# Mutating a nanobody against a ribonuclease P protein

The target was the protein component of ribonuclease P from Chloroflexota, or possibly one domain of it.

Target sequence: MPAQTLGREQRLRRQSDFQALRERGISRAHPLLVLRAAPNGLPYARFGFIVGRRVALRAVVRNRTRRRMREIARRTPVRTGWDLLFIARRAAVQAPFPELREAMTQLERRAGLLDQPVEPPASPAEQDGTEE

Starting nanobody (numbered sequentially, like the target): QVQLQESGGGLVQAGGSLRLSCAASGSTSSIELMGWYRQAPGKEREFVATILRDGSTKYADSVKGRFTISRDNAKNTVYLQMNSLKPEDTAVYYCAVELRGDSILEEFEEYWGQGTQVTVSS

All structures and binding outcomes here were computed, not measured.

## Round 1: L52->E

The nanobody's L52, in CDR2, rested against the target's A29, H30 and P31. What L52->E did to predicted binding was weaken it greatly. The variant had no reliable pose from which to read contacts. Burying a charge against this largely nonpolar patch was probably costly, and the starting nanobody remained the working design.

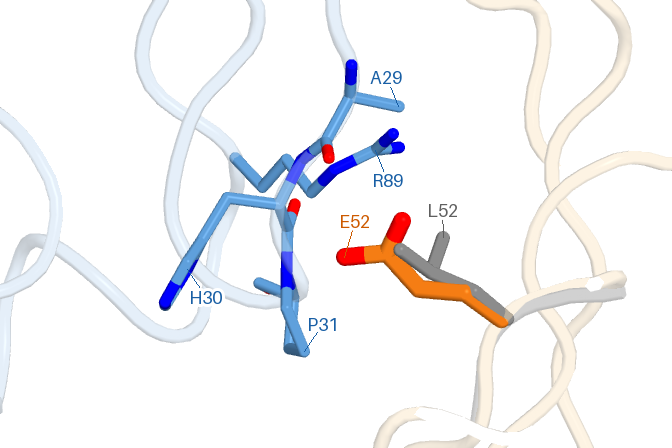
L52->E is overlaid on the earlier pose near target A29, H30, P31 and R89, with the old side chain gray, the new one orange and target residues blue. Here and below, any dashes link polar atoms that lie close in one sampled model; some don't hold up in repeat predictions, and the text doesn't count them.

## Round 2: E32->R and L105->M

E32, in CDR1, grazed the target's A29 and R89, while L105, in CDR3, lay against target F18. The double variant seemed, by prediction, to bind far less strongly than the working design. Its placement was uncertain, and both mutations were dropped. An arginine near target R89 might have been repelled, but neither mutation could be blamed individually.

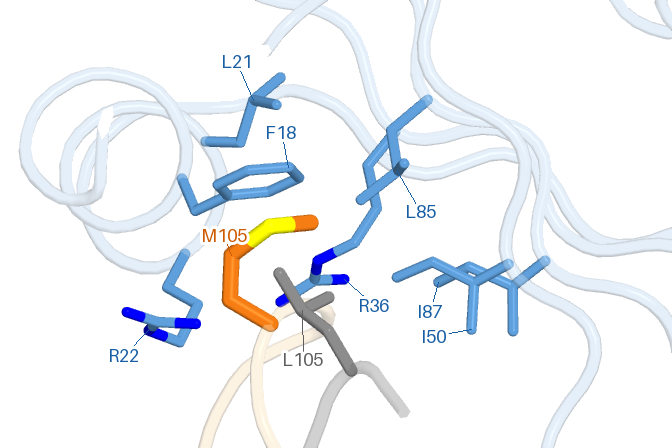
L105->M is overlaid on the earlier pose near target F18, I50 and I87.

## Round 3: S56->Y

S56, in CDR2, touched the target's P31. S56->Y, when placed in the working design, shifted predicted binding unfavorably. No dependable pose emerged. The rigid aromatic ring may have been hard to fit at this spot, and serine stayed.

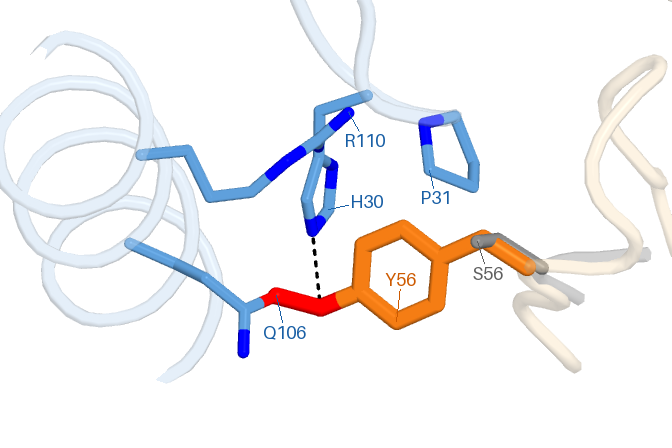
S56->Y is shown with target H30, P31, Q106 and R110.

## Round 4: L52->V

This mutation shortened the leucine that covered target A29, H30 and P31. The L52->V variant's modelled grip on the target was much looser than before, and its position could not be established. Since valine is also hydrophobic, the site apparently needed leucine's reach and shape as well as its nonpolar character. Leucine was kept.

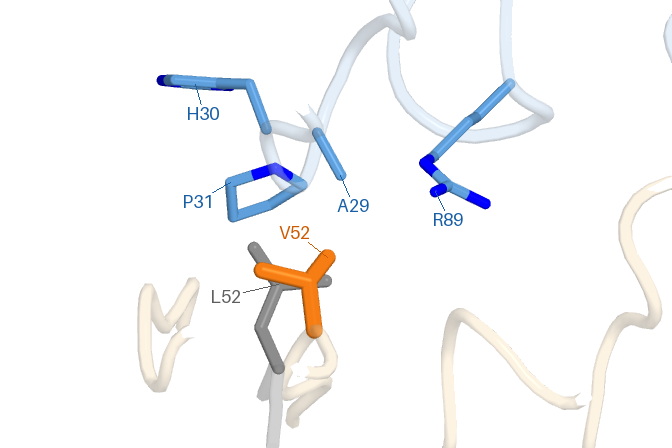
L52->V is shown with target A29, H30, P31 and R89.

## Round 5: L33->K

L33, in CDR1, nestled against the target's P31 and R89. Taken on its own, L33->K appeared to disfavor computed binding strongly. The model gave no trustworthy pose. A positive charge beside target R89 was a plausible cause, and the mutation was discarded.

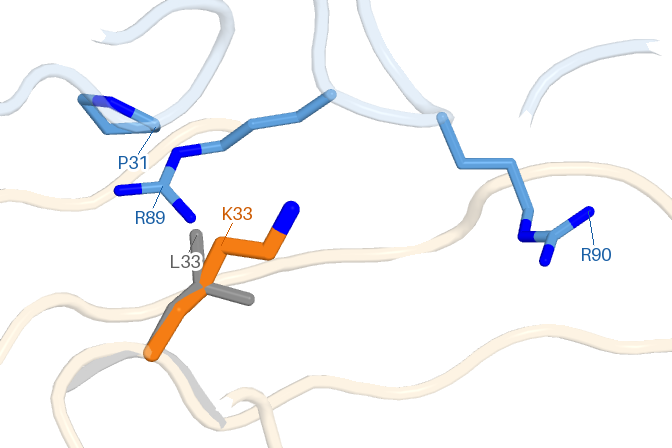
L33->K is overlaid on the earlier pose near target P31, R89 and R90.

## Round 6: R100->K and E107->P

Both positions lay in CDR3, where R100 had no consistent target contact and E107 only brushed target R54. Versus the working design, the pair was predicted to bind better.

K100 also made no lasting contact, but P107 settled onto target I87, while the nanobody's L105 left target F18. Proline offers a nonpolar ring and restricts the backbone, either of which could have helped, although the mutations were not tested separately. Both entered the working design.

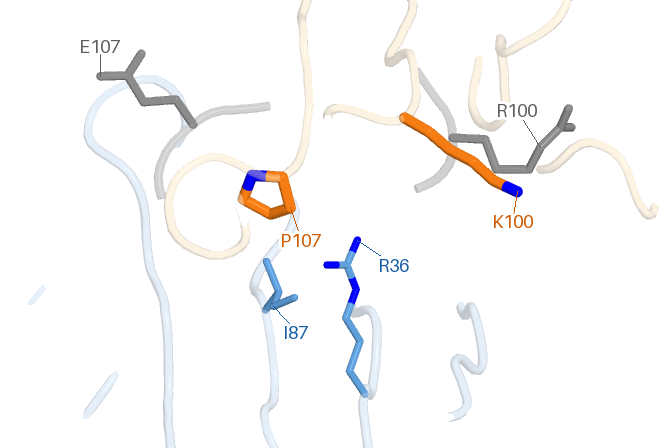
E107->P and R100->K are shown with target R36 and I87, the old nanobody overlaid on the new pose.

## Round 7: L33->Q

The leucine against target P31 and R89 was next replaced with a neutral amide. What L33->Q did to predicted binding was leave it about as it was.

Q33 still touched both residues and added hydrogen bonds to R89 and the P31 backbone. These may only have repaid the cost of taking a polar group out of water. Alongside the lysine result, this suggested that the site tolerated polarity but not positive charge. L33 stayed.

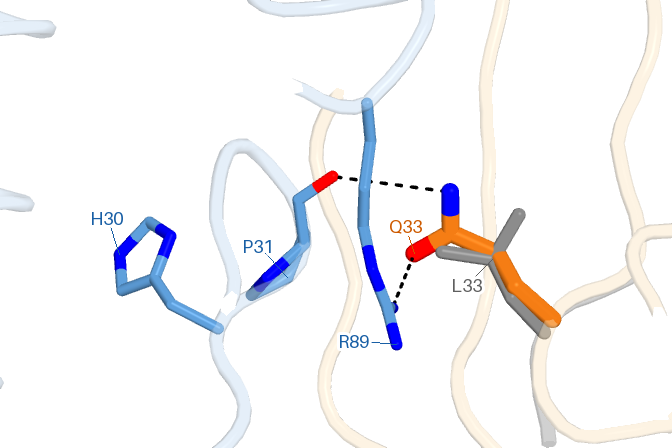
L33->Q is shown with target H30, P31 and R89.

## Round 8: L105->F and P107->E

In the working design, L105 skimmed target I50 and P107 sat on target I87. This variant seemed to bind less strongly in the prediction.

F105 reached target F18, while E107 lay against target G52 instead of I87. Losing proline may have outweighed the new aromatic contact, but the two effects could not be separated. Neither mutation was retained.

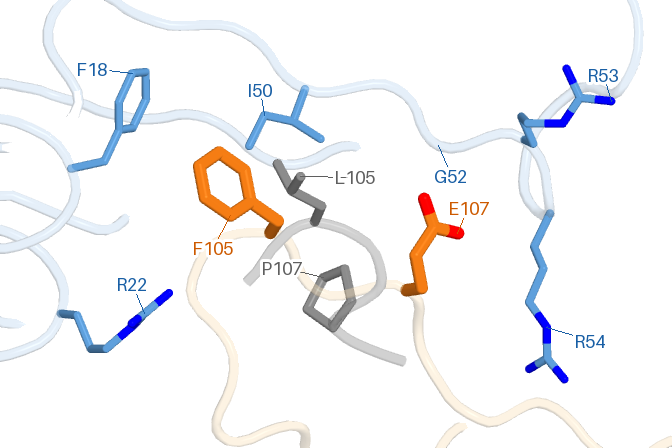
P107->E and L105->F are shown with target F18, I50, G52 and R54, the old nanobody overlaid on the new pose.

## Round 9: D102->R

D102, in CDR3, made a backbone hydrogen bond to the target's R22. D102->R, when placed in the working design, left predicted binding roughly where it was.

R102 had no persistent contact. Elsewhere, the nanobody's K58, I104 and L105 gained packing against target E99, L21 and F18, respectively, perhaps making up for the lost bond. The mutation was not adopted.

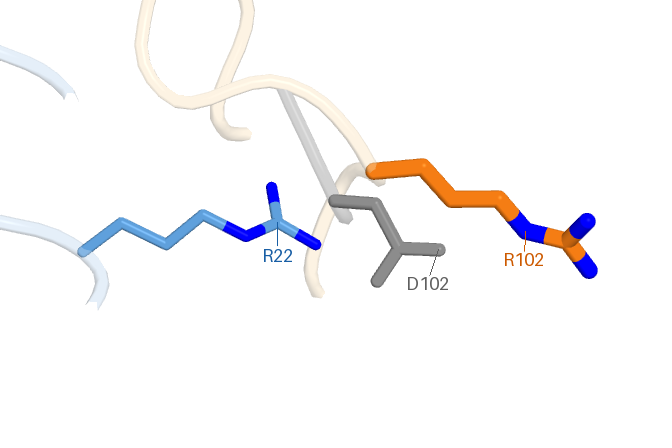
D102->R is shown with target R22.

## Round 10: S56->M and P107->D

S56 bordered target P31, and P107 covered target I87. The double variant's computed grip was no clearly tighter or looser than before.

M56 lay across target H30 and P31, and the nanobody's I104 reached target L21. However, D107 found no stable partner, D102 lost its bond to target R22, and F108 slipped off target V34 and R89. Gains and losses may have cancelled, and the working design was unchanged.

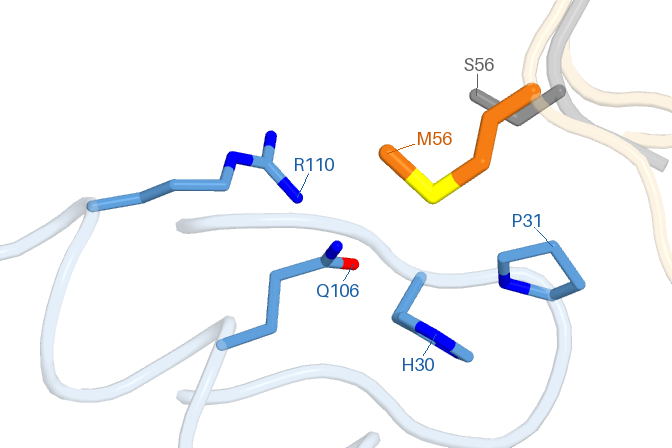
S56->M is shown with target H30, P31, Q106 and R110.

## Round 11: P107->A

This time the proline on target I87 was changed alone. By itself, P107->A appeared to disfavor predicted binding.

A107 still touched I87, so the contacts did not explain the decline. Proline's larger surface or its restraint on the loop may have mattered, and it was kept.

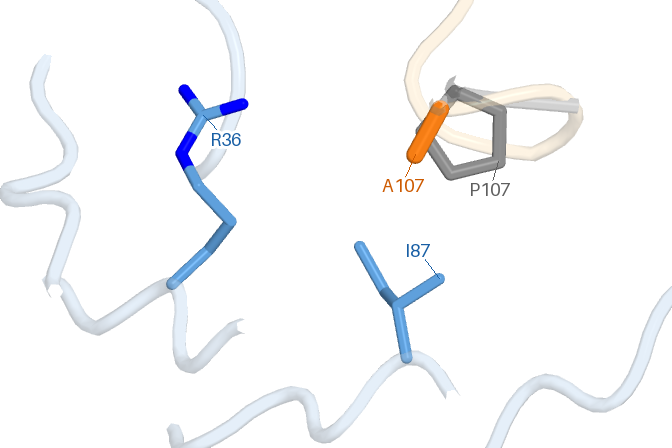
P107->A is shown with target R36 and I87.

## Round 12: S56->Q

The serine beside target P31 was exchanged for a longer polar residue. Versus the working design, S56->Q was expected to bind better.

Q56 stayed against P31 and hydrogen-bonded to the backbone of target A29. The nanobody's E109 also gained a salt bridge to target R54. Glutamine probably combined flexibility, which tyrosine lacked, with an amide able to reach the backbone. It joined K100 and P107 in the working design.

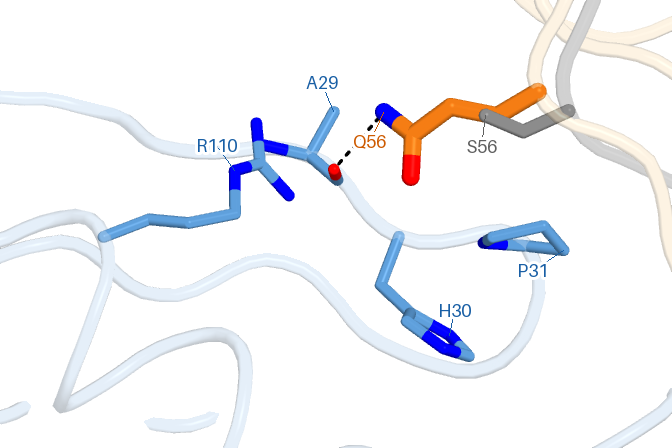
S56->Q is shown with target A29, H30, P31 and R110.

## Round 13: K58->R

K58, at the edge of CDR2, lay against target P31 and L32 and formed a salt bridge with target E99. What K58->R did to modelled binding was leave it essentially unchanged.

R58 preserved those interactions and added packing on E99, and the nanobody's D61 was no longer close to that like charge. Arginine seemed to do much the same job as lysine, so it was not taken forward.

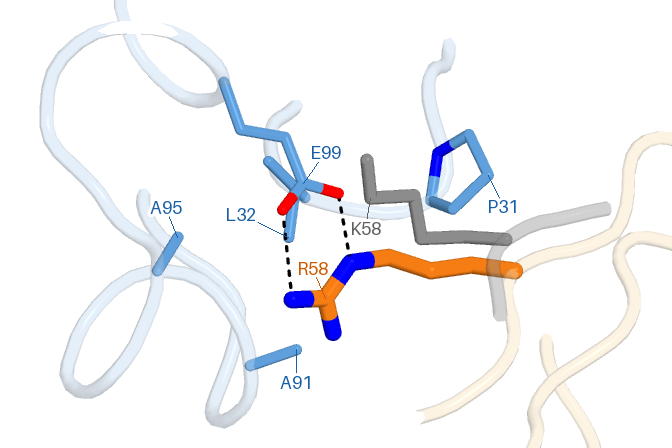
K58->R is shown with target P31, L32, A91 and E99.

## Round 14: K58->Y

The same lysine, touching target P31 and L32 and paired with target E99, was replaced with an aromatic residue. The K58->Y variant seemed, by prediction, to bind more strongly than the working design.

Y58 spread over target P31, L32, A91 and E99, and a hydrogen bond to E99 replaced the salt bridge. The ring likely covered the nonpolar surface more fully while its hydroxyl still satisfied the carboxylate. The mutation was carried forward.

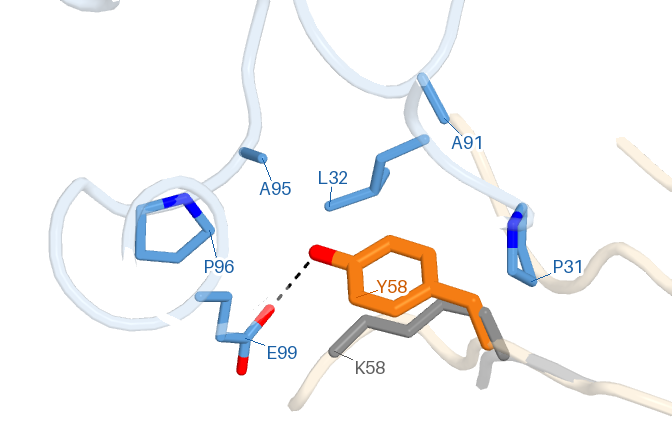
K58->Y is shown with target P31, L32, A91 and E99.

## Round 15: D102->K

D102 still held its backbone hydrogen bond to target R22. D102->K, when placed in the working design, left computed binding about where it was.

K102 only grazed R22, and the nanobody's K100 came near the similarly charged target R36. As with arginine, reversing the charge mattered little, suggesting that this side chain contributed little. Aspartate remained.

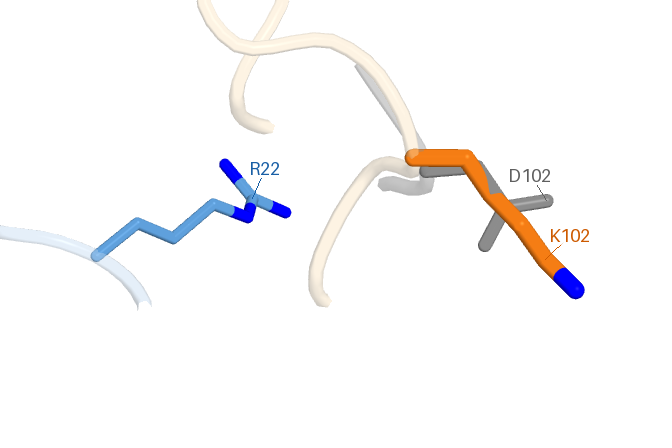
D102->K is shown with target R22.

## Round 16: F108->V

F108, in CDR3, pressed against the target's V34, I87 and R89. The F108->V variant's predicted grip was looser than before.

V108 lost that packing and made a backbone hydrogen bond to target R54. The nanobody's I104 reached target R36, but E106 and P107 lost their packing on target R53 and I87, respectively. Valine was probably too small to anchor the loop, and phenylalanine stayed.

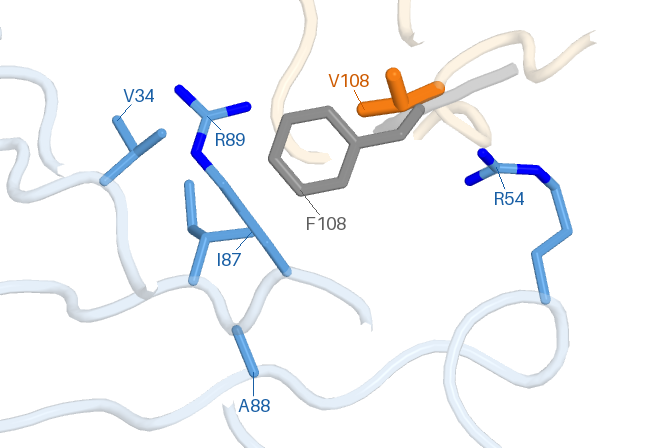
F108->V is shown with target V34, R54, I87 and R89.

## The resulting design

The best design came from round 14 and carried S56->Q, K58->Y, R100->K and E107->P. It had a confidently modelled interface and was predicted to bind far better than the starting nanobody.

Final sequence: QVQLQESGGGLVQAGGSLRLSCAASGSTSSIELMGWYRQAPGKEREFVATILRDGQTYYADSVKGRFTISRDNAKNTVYLQMNSLKPEDTAVYYCAVELKGDSILEPFEEYWGQGTQVTVSS

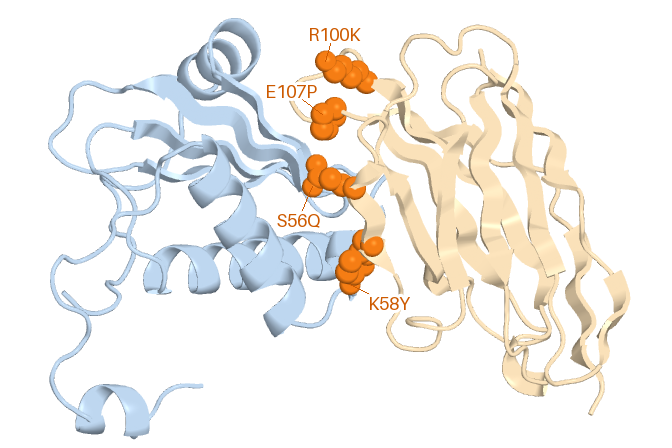
The final complex is shown with the target pale blue, the nanobody pale orange and the mutated side chains as orange spheres.

## What this target wants from a binder

Around target A29 to L32, the predictions favored close packing with well-placed neutral hydrogen bonds. That meant leucine at nanobody position 52, glutamine at 56 to reach the A29 backbone, and tyrosine at 58 to cover nonpolar surface while bonding to target E99. Position 33 accepted leucine or glutamine.

On the target's strands, they favored proline at nanobody position 107 against I50 and I87, and the large ring of F108 against V34, I87 and R89. Position 102 was permissive.

Other modelled contacts went untested. The nanobody's E98, E106 and E110 paired with target R89, R53 and R90, respectively, and its K64 paired with target E99. Its I104 lay on target F18 and Q19, its Y37 and W112 on target R90, and its F47 on target A91.

The predictions argued most strongly against glutamate or valine at nanobody position 52 and lysine at 33. They also disfavored tyrosine at 56, alanine at 107 and valine at 108.